The binder covers a patch of pantoate--beta-alanine ligase (AMP-forming) from an unclassified Acidobacteriota bacterium, where a largely hydrophobic strand surface is bordered by loops and charged side chains. The target sequence, possibly one domain of the enzyme, is: MVCPPVREADGLALSSRNVYLNAEERKAAIVLYRALEATRSELAAGVRDALQLQAVLQRTLGAERRARVDYAEVVDAESFEPVMRVSKPCYVLLAVFIGKTRLIDNLYIEPQSPGSEDLVFHF

The starting design, a helical minibinder of 67 residues, is: SSESRRERRRFLRRRRRRAKKYAGNSELRELFNSFVKKLKSAEDEDAEEVFLEYLIKFARFIRRLRQ

In silico complex, binder last:
């Protein structure tokens, strides 16, 4: 398990690269956290299909005109292969250009207990 | 913290041992070696980003192999 990132108050993951964001880019950068939260919200509502979750990621990221997706996937936490359905521990992994600055973020998801439909989210 | 560093070391050992599926792949070997070097030189507050970057690069490479 990877430790969740330290975040600013609006959810932006701390990174030395954040200093390269101008004021407009800094506002745009929260879209990474918004995409993770939108995915969590869908999972909390019972969505497990990876195509539906991928669509939520892409729609949320695409609503920010300054964002260009480099990588966005839901992957198994052991193999890192893309999942078809969320049922075992997995990561949402993001790499997104905001302007010229490449930012990364993640959400770790696991069942509350083996086989449970209840999930625990680690931002 | 010392606990976080221990967890990272255990993670590294698991990844090294689990590389058998991709044994002989020089790109993955170089990726892991580069990651280990970066992690050793990283301050504690930067280490999570170094881990996450490695995970993304690894996942991205695995996707290419499966295409």

At the start, the binder's helix 3 lies across the target's Y71, Y91, L93 and I104, while helices 1 and 3 both meet the target loop bearing E78, F80 and E81. Each trial mutates the template, meaning the leading design at that point, and is compared with it. All structures and outcomes are computed, and none has been confirmed by experiment.

## Trial 1: R66->Y

R66->Y, at the end of helix 3, leaves predicted binding about the same. The arginine forms a salt bridge with target E81, whereas tyrosine hydrogen-bonds to E81 and rests against it and target P82. The new contacts may offset the lost charge pair. The template stays.

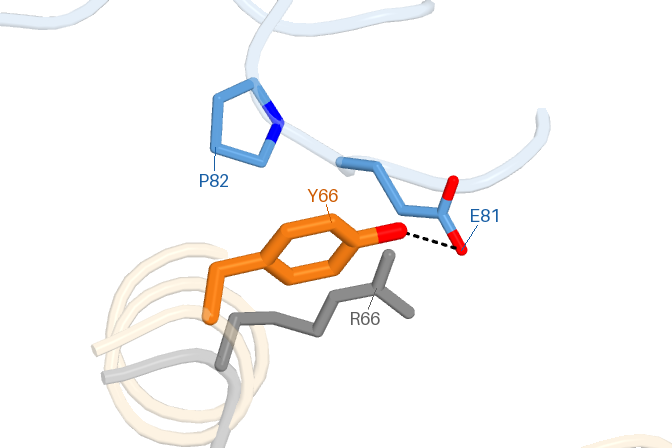
R66->Y beside target E81 and P82, with the old side chain gray, the new one orange and target residues blue. These views use one predicted model apiece and draw its polar contacts as dashes; the text counts only contacts that most of the models share.

## Trial 2: L52->I

L52->I in helix 3 brings no appreciable predicted change and is not kept. Isoleucine retains leucine's contacts with target I104 and N106 but loses the one with D105. Either hydrophobic shape appears adequate here.

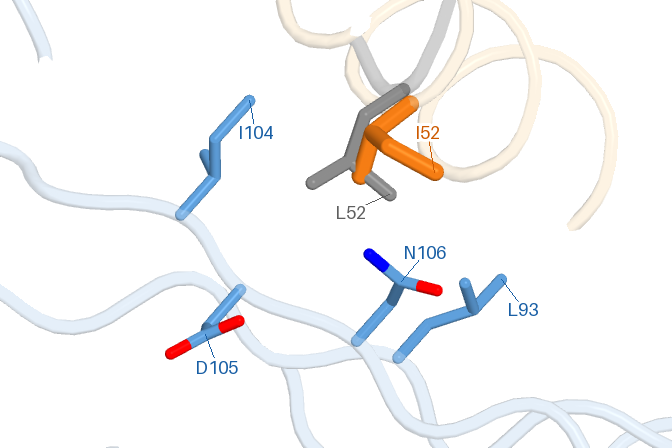
L52->I with target L93, I104, D105 and N106.

## Trial 3: E7->R

With E7->R in helix 1, predicted binding is essentially unchanged. The glutamate only grazes target M1 and C3, and arginine finds no lasting partner, which probably explains why reversing the charge matters so little. The template is retained.

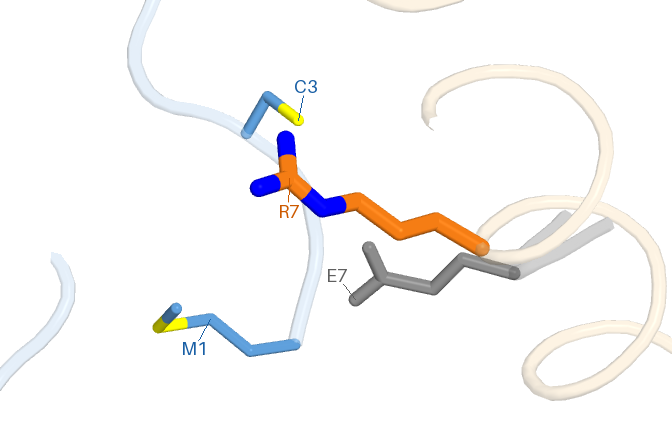
E7->R near target M1 and C3.

## Trial 4: E49->D and R63->K

The helix 3 pair E49->D and R63->K is predicted to be neutral. Aspartate keeps the hydrogen bond to target S15 but no longer reaches I104, and lysine maintains the salt bridge to target E73. Preserving both charges and their polar contacts may account for the tolerance. Neither mutation is carried forward.

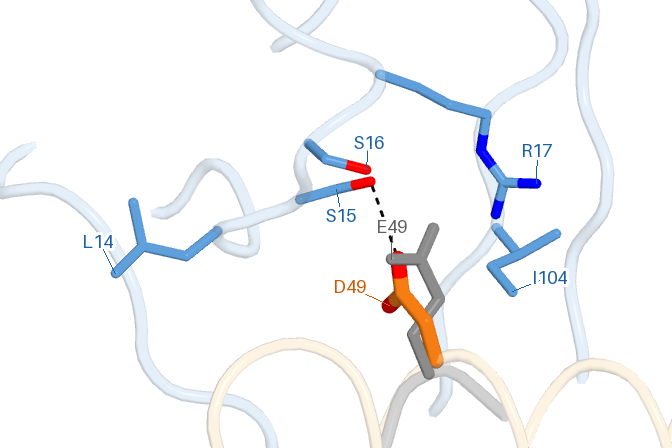
E49->D with target L14, S15, S16, R17 and I104.

## Trial 5: R63->E

R63->E in helix 3 is predicted to diminish binding. The salt bridge with target E73 gives way to two neighboring negative charges, despite a new contact with target P82. Given the tolerance of lysine in trial 4, the position seems to favor a positive charge. The arginine stays.

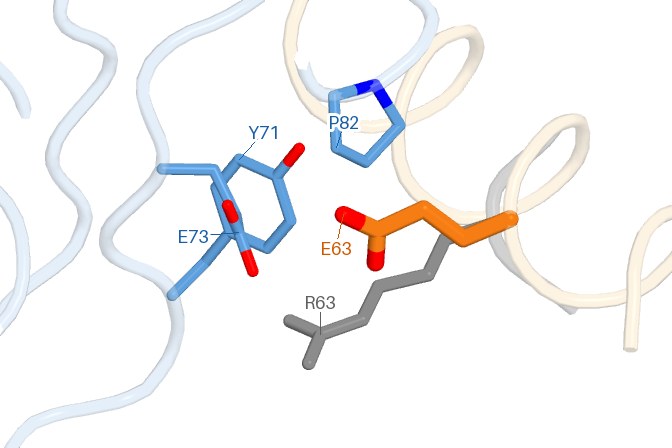
R63->E with target Y71, E73 and P82.

## Trial 6: R60->N

R60->N in helix 3 makes a poorer predicted binder and is discarded. Arginine forms a salt bridge with target D70, hydrogen-bonds to its backbone and lies against target Y71. The short, neutral asparagine keeps only the Y71 contact. Losing D70 apparently outweighs any relief from removing a positive charge near target R102.

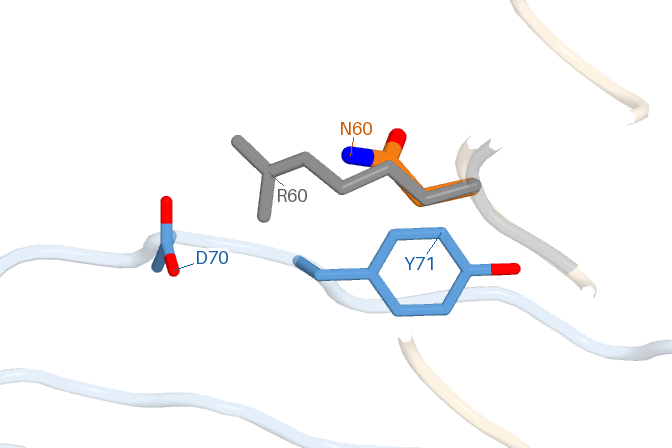
R60->N with target D70 and Y71.

## Trial 7: R18->K

Predicted binding holds steady with R18->K in helix 1. Lysine reproduces both the close contact and the salt bridge with target E78, so either long, positive side chain seems to serve in this arrangement. The template is unchanged.

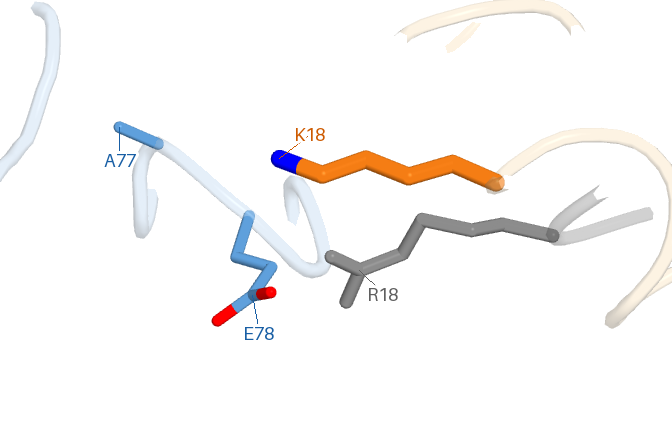
R18->K with target A77 and E78.

## Trial 8: R15->V

R15->V in helix 1 yields a large predicted gain. Valine gives up a hydrogen bond to the backbone of target E78 but stays against target F80. Binder F11 and R18 now also meet F80, and F11 reaches target V2, while a few helix 3 contacts lapse. A compact hydrophobic side chain may let helix 1 settle around the aromatic ring better than a long, charged one does. This design becomes the template.

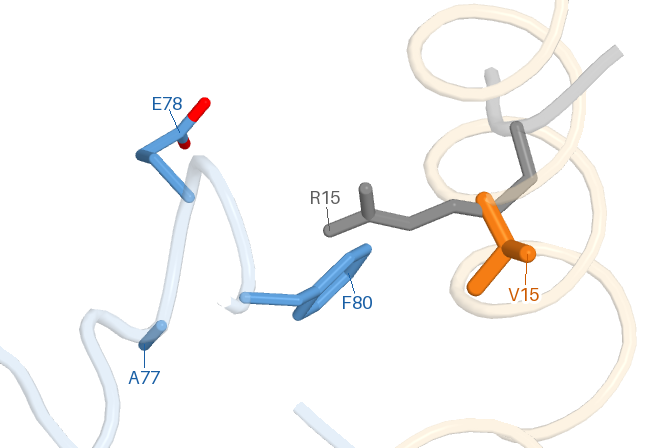
R15->V with target A77, E78 and F80.

## Trial 9: R14->W and R60->Y

Together, R14->W in helix 1 and R60->Y in helix 3 give a large predicted loss. Tryptophan replaces a loosely engaged arginine, hydrogen-bonding to the backbone of target E78 and contacting F80, while binder F11 and V15 lose that ring. Tyrosine keeps target Y71 but forfeits the D70 interactions, as asparagine did. Crowding at F80 and the missing salt bridge could both contribute, and neither mutation is kept.

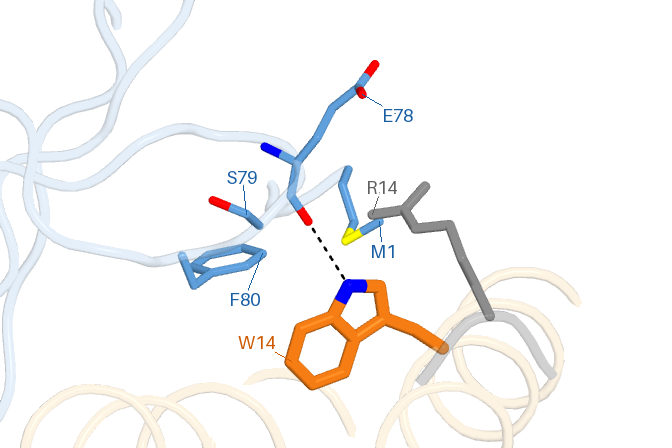
R14->W with target M1, E78, S79 and F80, the old binder superimposed on the new pose.

## Trial 10: E48->N

A predicted loss follows E48->N in helix 3. In the template, the glutamate touches target P5 and hydrogen-bonds to N106. Asparagine instead bonds to the backbone of target C3 and P4, and across the interface binder Y22 loses its hydrogen bond to target E81. The shorter side chain may pull toward the target's N-terminal loop at the expense of other contacts. The glutamate stays.

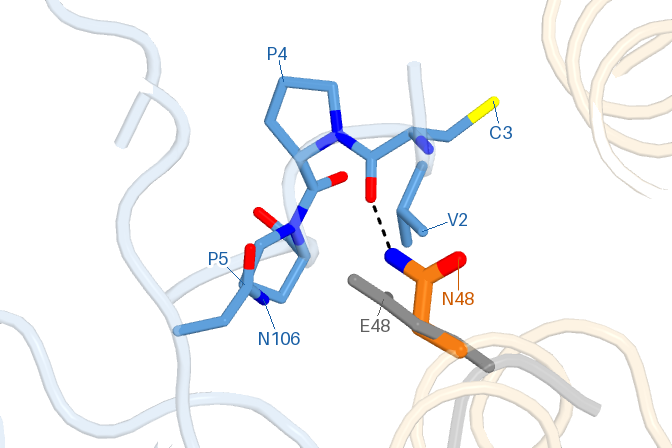
E48->N with target V2, C3, P4, P5 and N106.

## Trial 11: F11->M and R13->E

F11->M and R13->E, both in helix 1, are predicted to boost binding greatly. Phenylalanine contacts target V2, F80 and Y91, yet methionine has no persistent target partner, nor does either residue at position 13. Elsewhere, binder R14 gains a hydrogen bond to target Y91, binder E49 a salt bridge with target R17, and binder F51 a contact with target F80. The benefit may therefore be indirect, and it cannot be assigned to either mutation alone. Both enter the template.

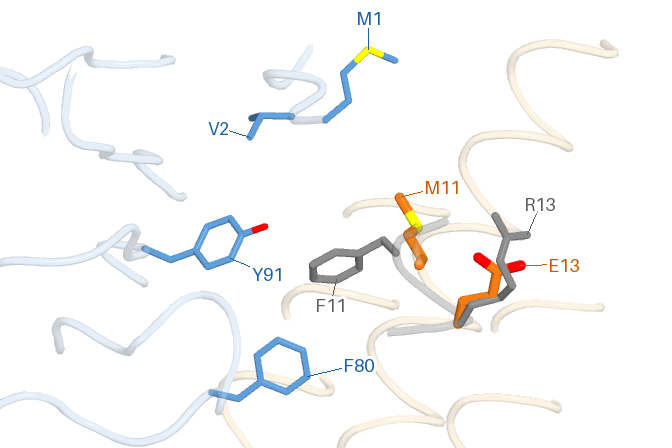
F11->M and R13->E with target M1, V2, F80 and Y91.

## Trial 12: L52->G

L52->G in helix 3 is predicted to diminish binding. Leucine fits against target I104 and N106, which glycine hardly reaches, and binder R14 loses its hydrogen bonds to target A77 and Y91. Since isoleucine was tolerated, hydrophobic bulk appears to matter, although glycine may also loosen the helix. The leucine is retained.

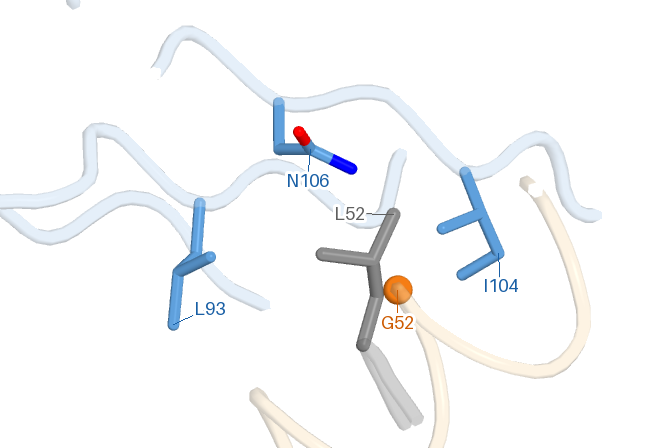
L52->G with target L93, I104 and N106.

## Trial 13: F58->W

The variant with F58->W in helix 3 is a poorer predicted binder. Tryptophan still meets target F80 and adds a hydrogen bond to the backbone of S79, but binder F51 loses its contact with F80. The larger ring may disturb the fit of its neighbors. The template stands.

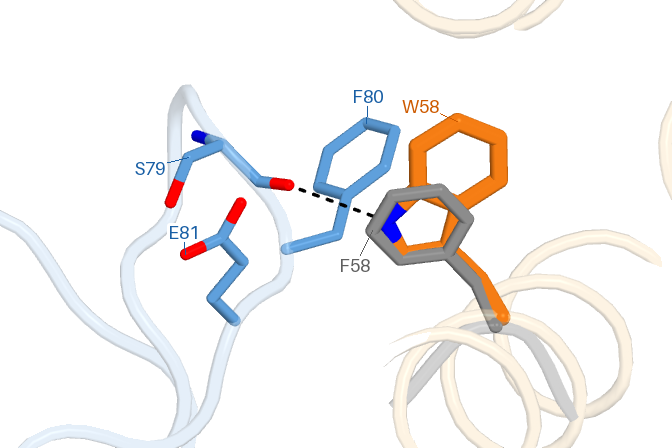
F58->W with target S79, F80 and E81.

## Trial 14: E49->Y

E49->Y in helix 3 produces a large predicted loss. Tyrosine hydrogen-bonds to target R17 and the backbone of R102, but gives up glutamate's hydrogen bond to S15 and salt bridge with R17. Binder R18 and Y22 also lose their links to target E81. With aspartate tolerated on an earlier template, this polar site seems to suit an acid better than a bulky ring. The mutation is dropped.

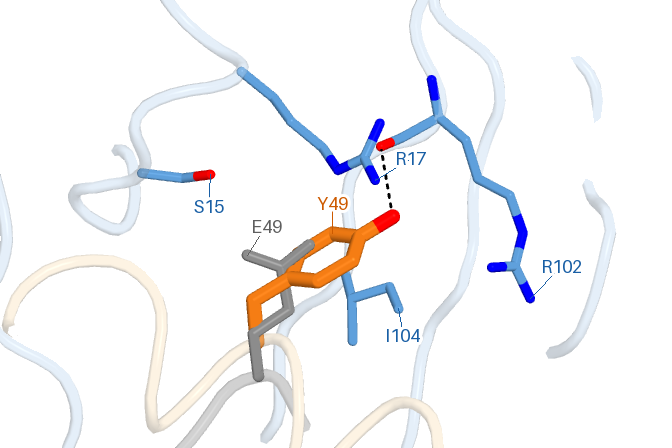
E49->Y with target S15, R17, R102 and I104.

## Trial 15: E48->R and L55->W

Combining E48->R and L55->W in helix 3 is predicted to diminish binding sharply. Arginine touches target V2 and P5 but lacks the hydrogen bond to N106. Tryptophan keeps target F80 and bonds to the backbone of E78, yet loses leucine's contacts with Y91 and L93. The binder moves on the target, perhaps to accommodate the extra bulk, though the two effects cannot be separated. Neither mutation is adopted.

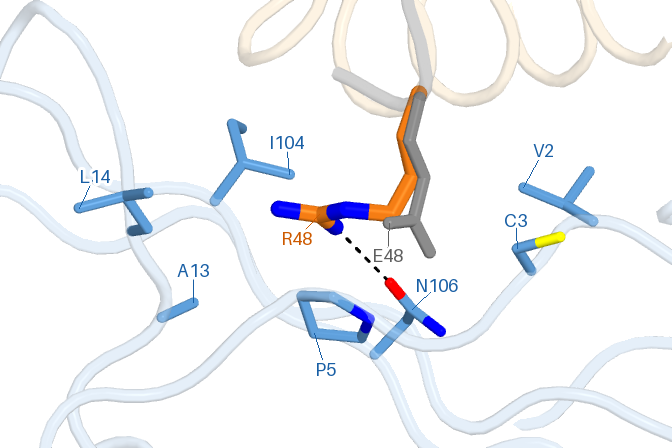
E48->R with target V2, C3, P5, A13, L14, I104 and N106.

## Trial 16: R14->M

R14->M in helix 1 gives a poorer predicted binder. The arginine now hydrogen-bonds to target Y91 and the backbone of A77. Methionine's side chain cannot donate such bonds and instead lies against target V2 and F80, while binder F51 loses F80. Nonpolar contact seems an inadequate substitute here, so the arginine remains.

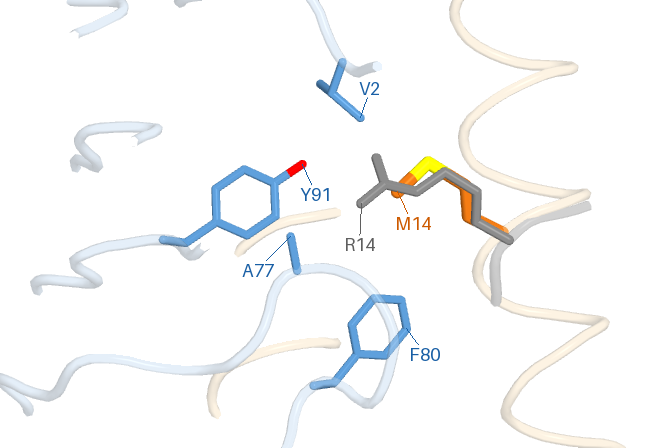
R14->M with target V2, A77, F80 and Y91.

## Trial 17: A19->L and E45->A

A19->L in helix 1 and E45->A in helix 3 bring a large predicted loss. Neither original residue has a sustained target contact. Leucine now reaches target F80, while the new alanine makes no lasting contact. Binder R14 loses its hydrogen bonds to target A77 and Y91, and binder D46 its bond to target S16. Crowding near F80 is plausible, but neither mutation is tested alone. The template is kept.

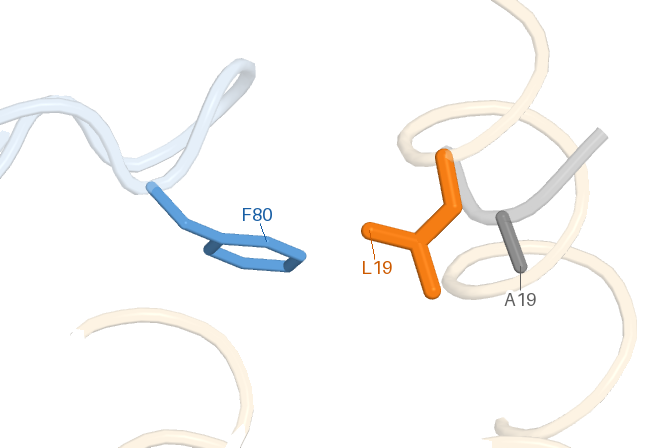
A19->L beside target F80.

## The final design

The best design comes from trial 11. It carries F11->M, R13->E and R15->V, and is a far better predicted binder than the start, with a confidently modelled interface. Its sequence is: SSESRRERRRMLERVRRRAKKYAGNSELRELFNSFVKKLKSAEDEDAEEVFLEYLIKFARFIRRLRQ

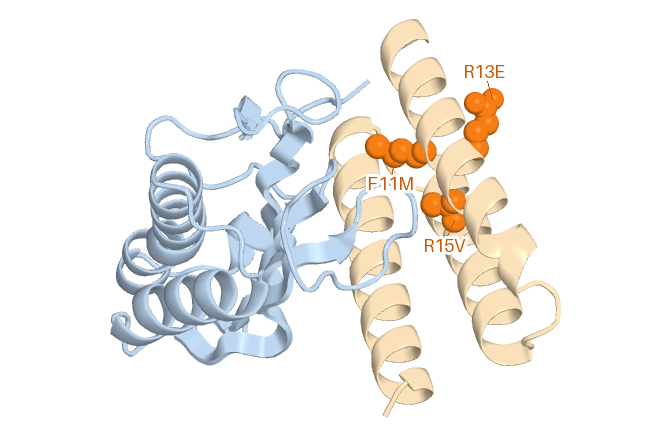
The final complex, with the target pale blue, the binder pale orange and side chains that differ from the start as orange spheres.

## What the predictions favor

The predictions favor a close hydrophobic fit around target F80, supplied by binder V15, F51, Y54, L55 and F58, with valine preferred over arginine at position 15. Binder L52, L55 and I56 extend this core across target Y91, L93, I104 and Y71, and position 52 is best filled by leucine or isoleucine. Extra bulk near F80 is best avoided: every variant placing tryptophan at 14, 55 or 58, or leucine at 19, shows a predicted loss, although only F58->W is tested alone.

Around the core, the predictions favor matched polar partners. These are binder R60 for target D70, a positive residue at binder 63 for target E73, an acid at binder 49 for target S15 and R17, binder E48 for target N106, and binder R14 for target A77 and Y91. Binder positions 7, 18 and 66 tolerate the replacements tried on the starting design. A design should avoid an acid facing target E73, glycine at binder 52, and trading established polar contacts for new ones that unsettle the rest of the interface.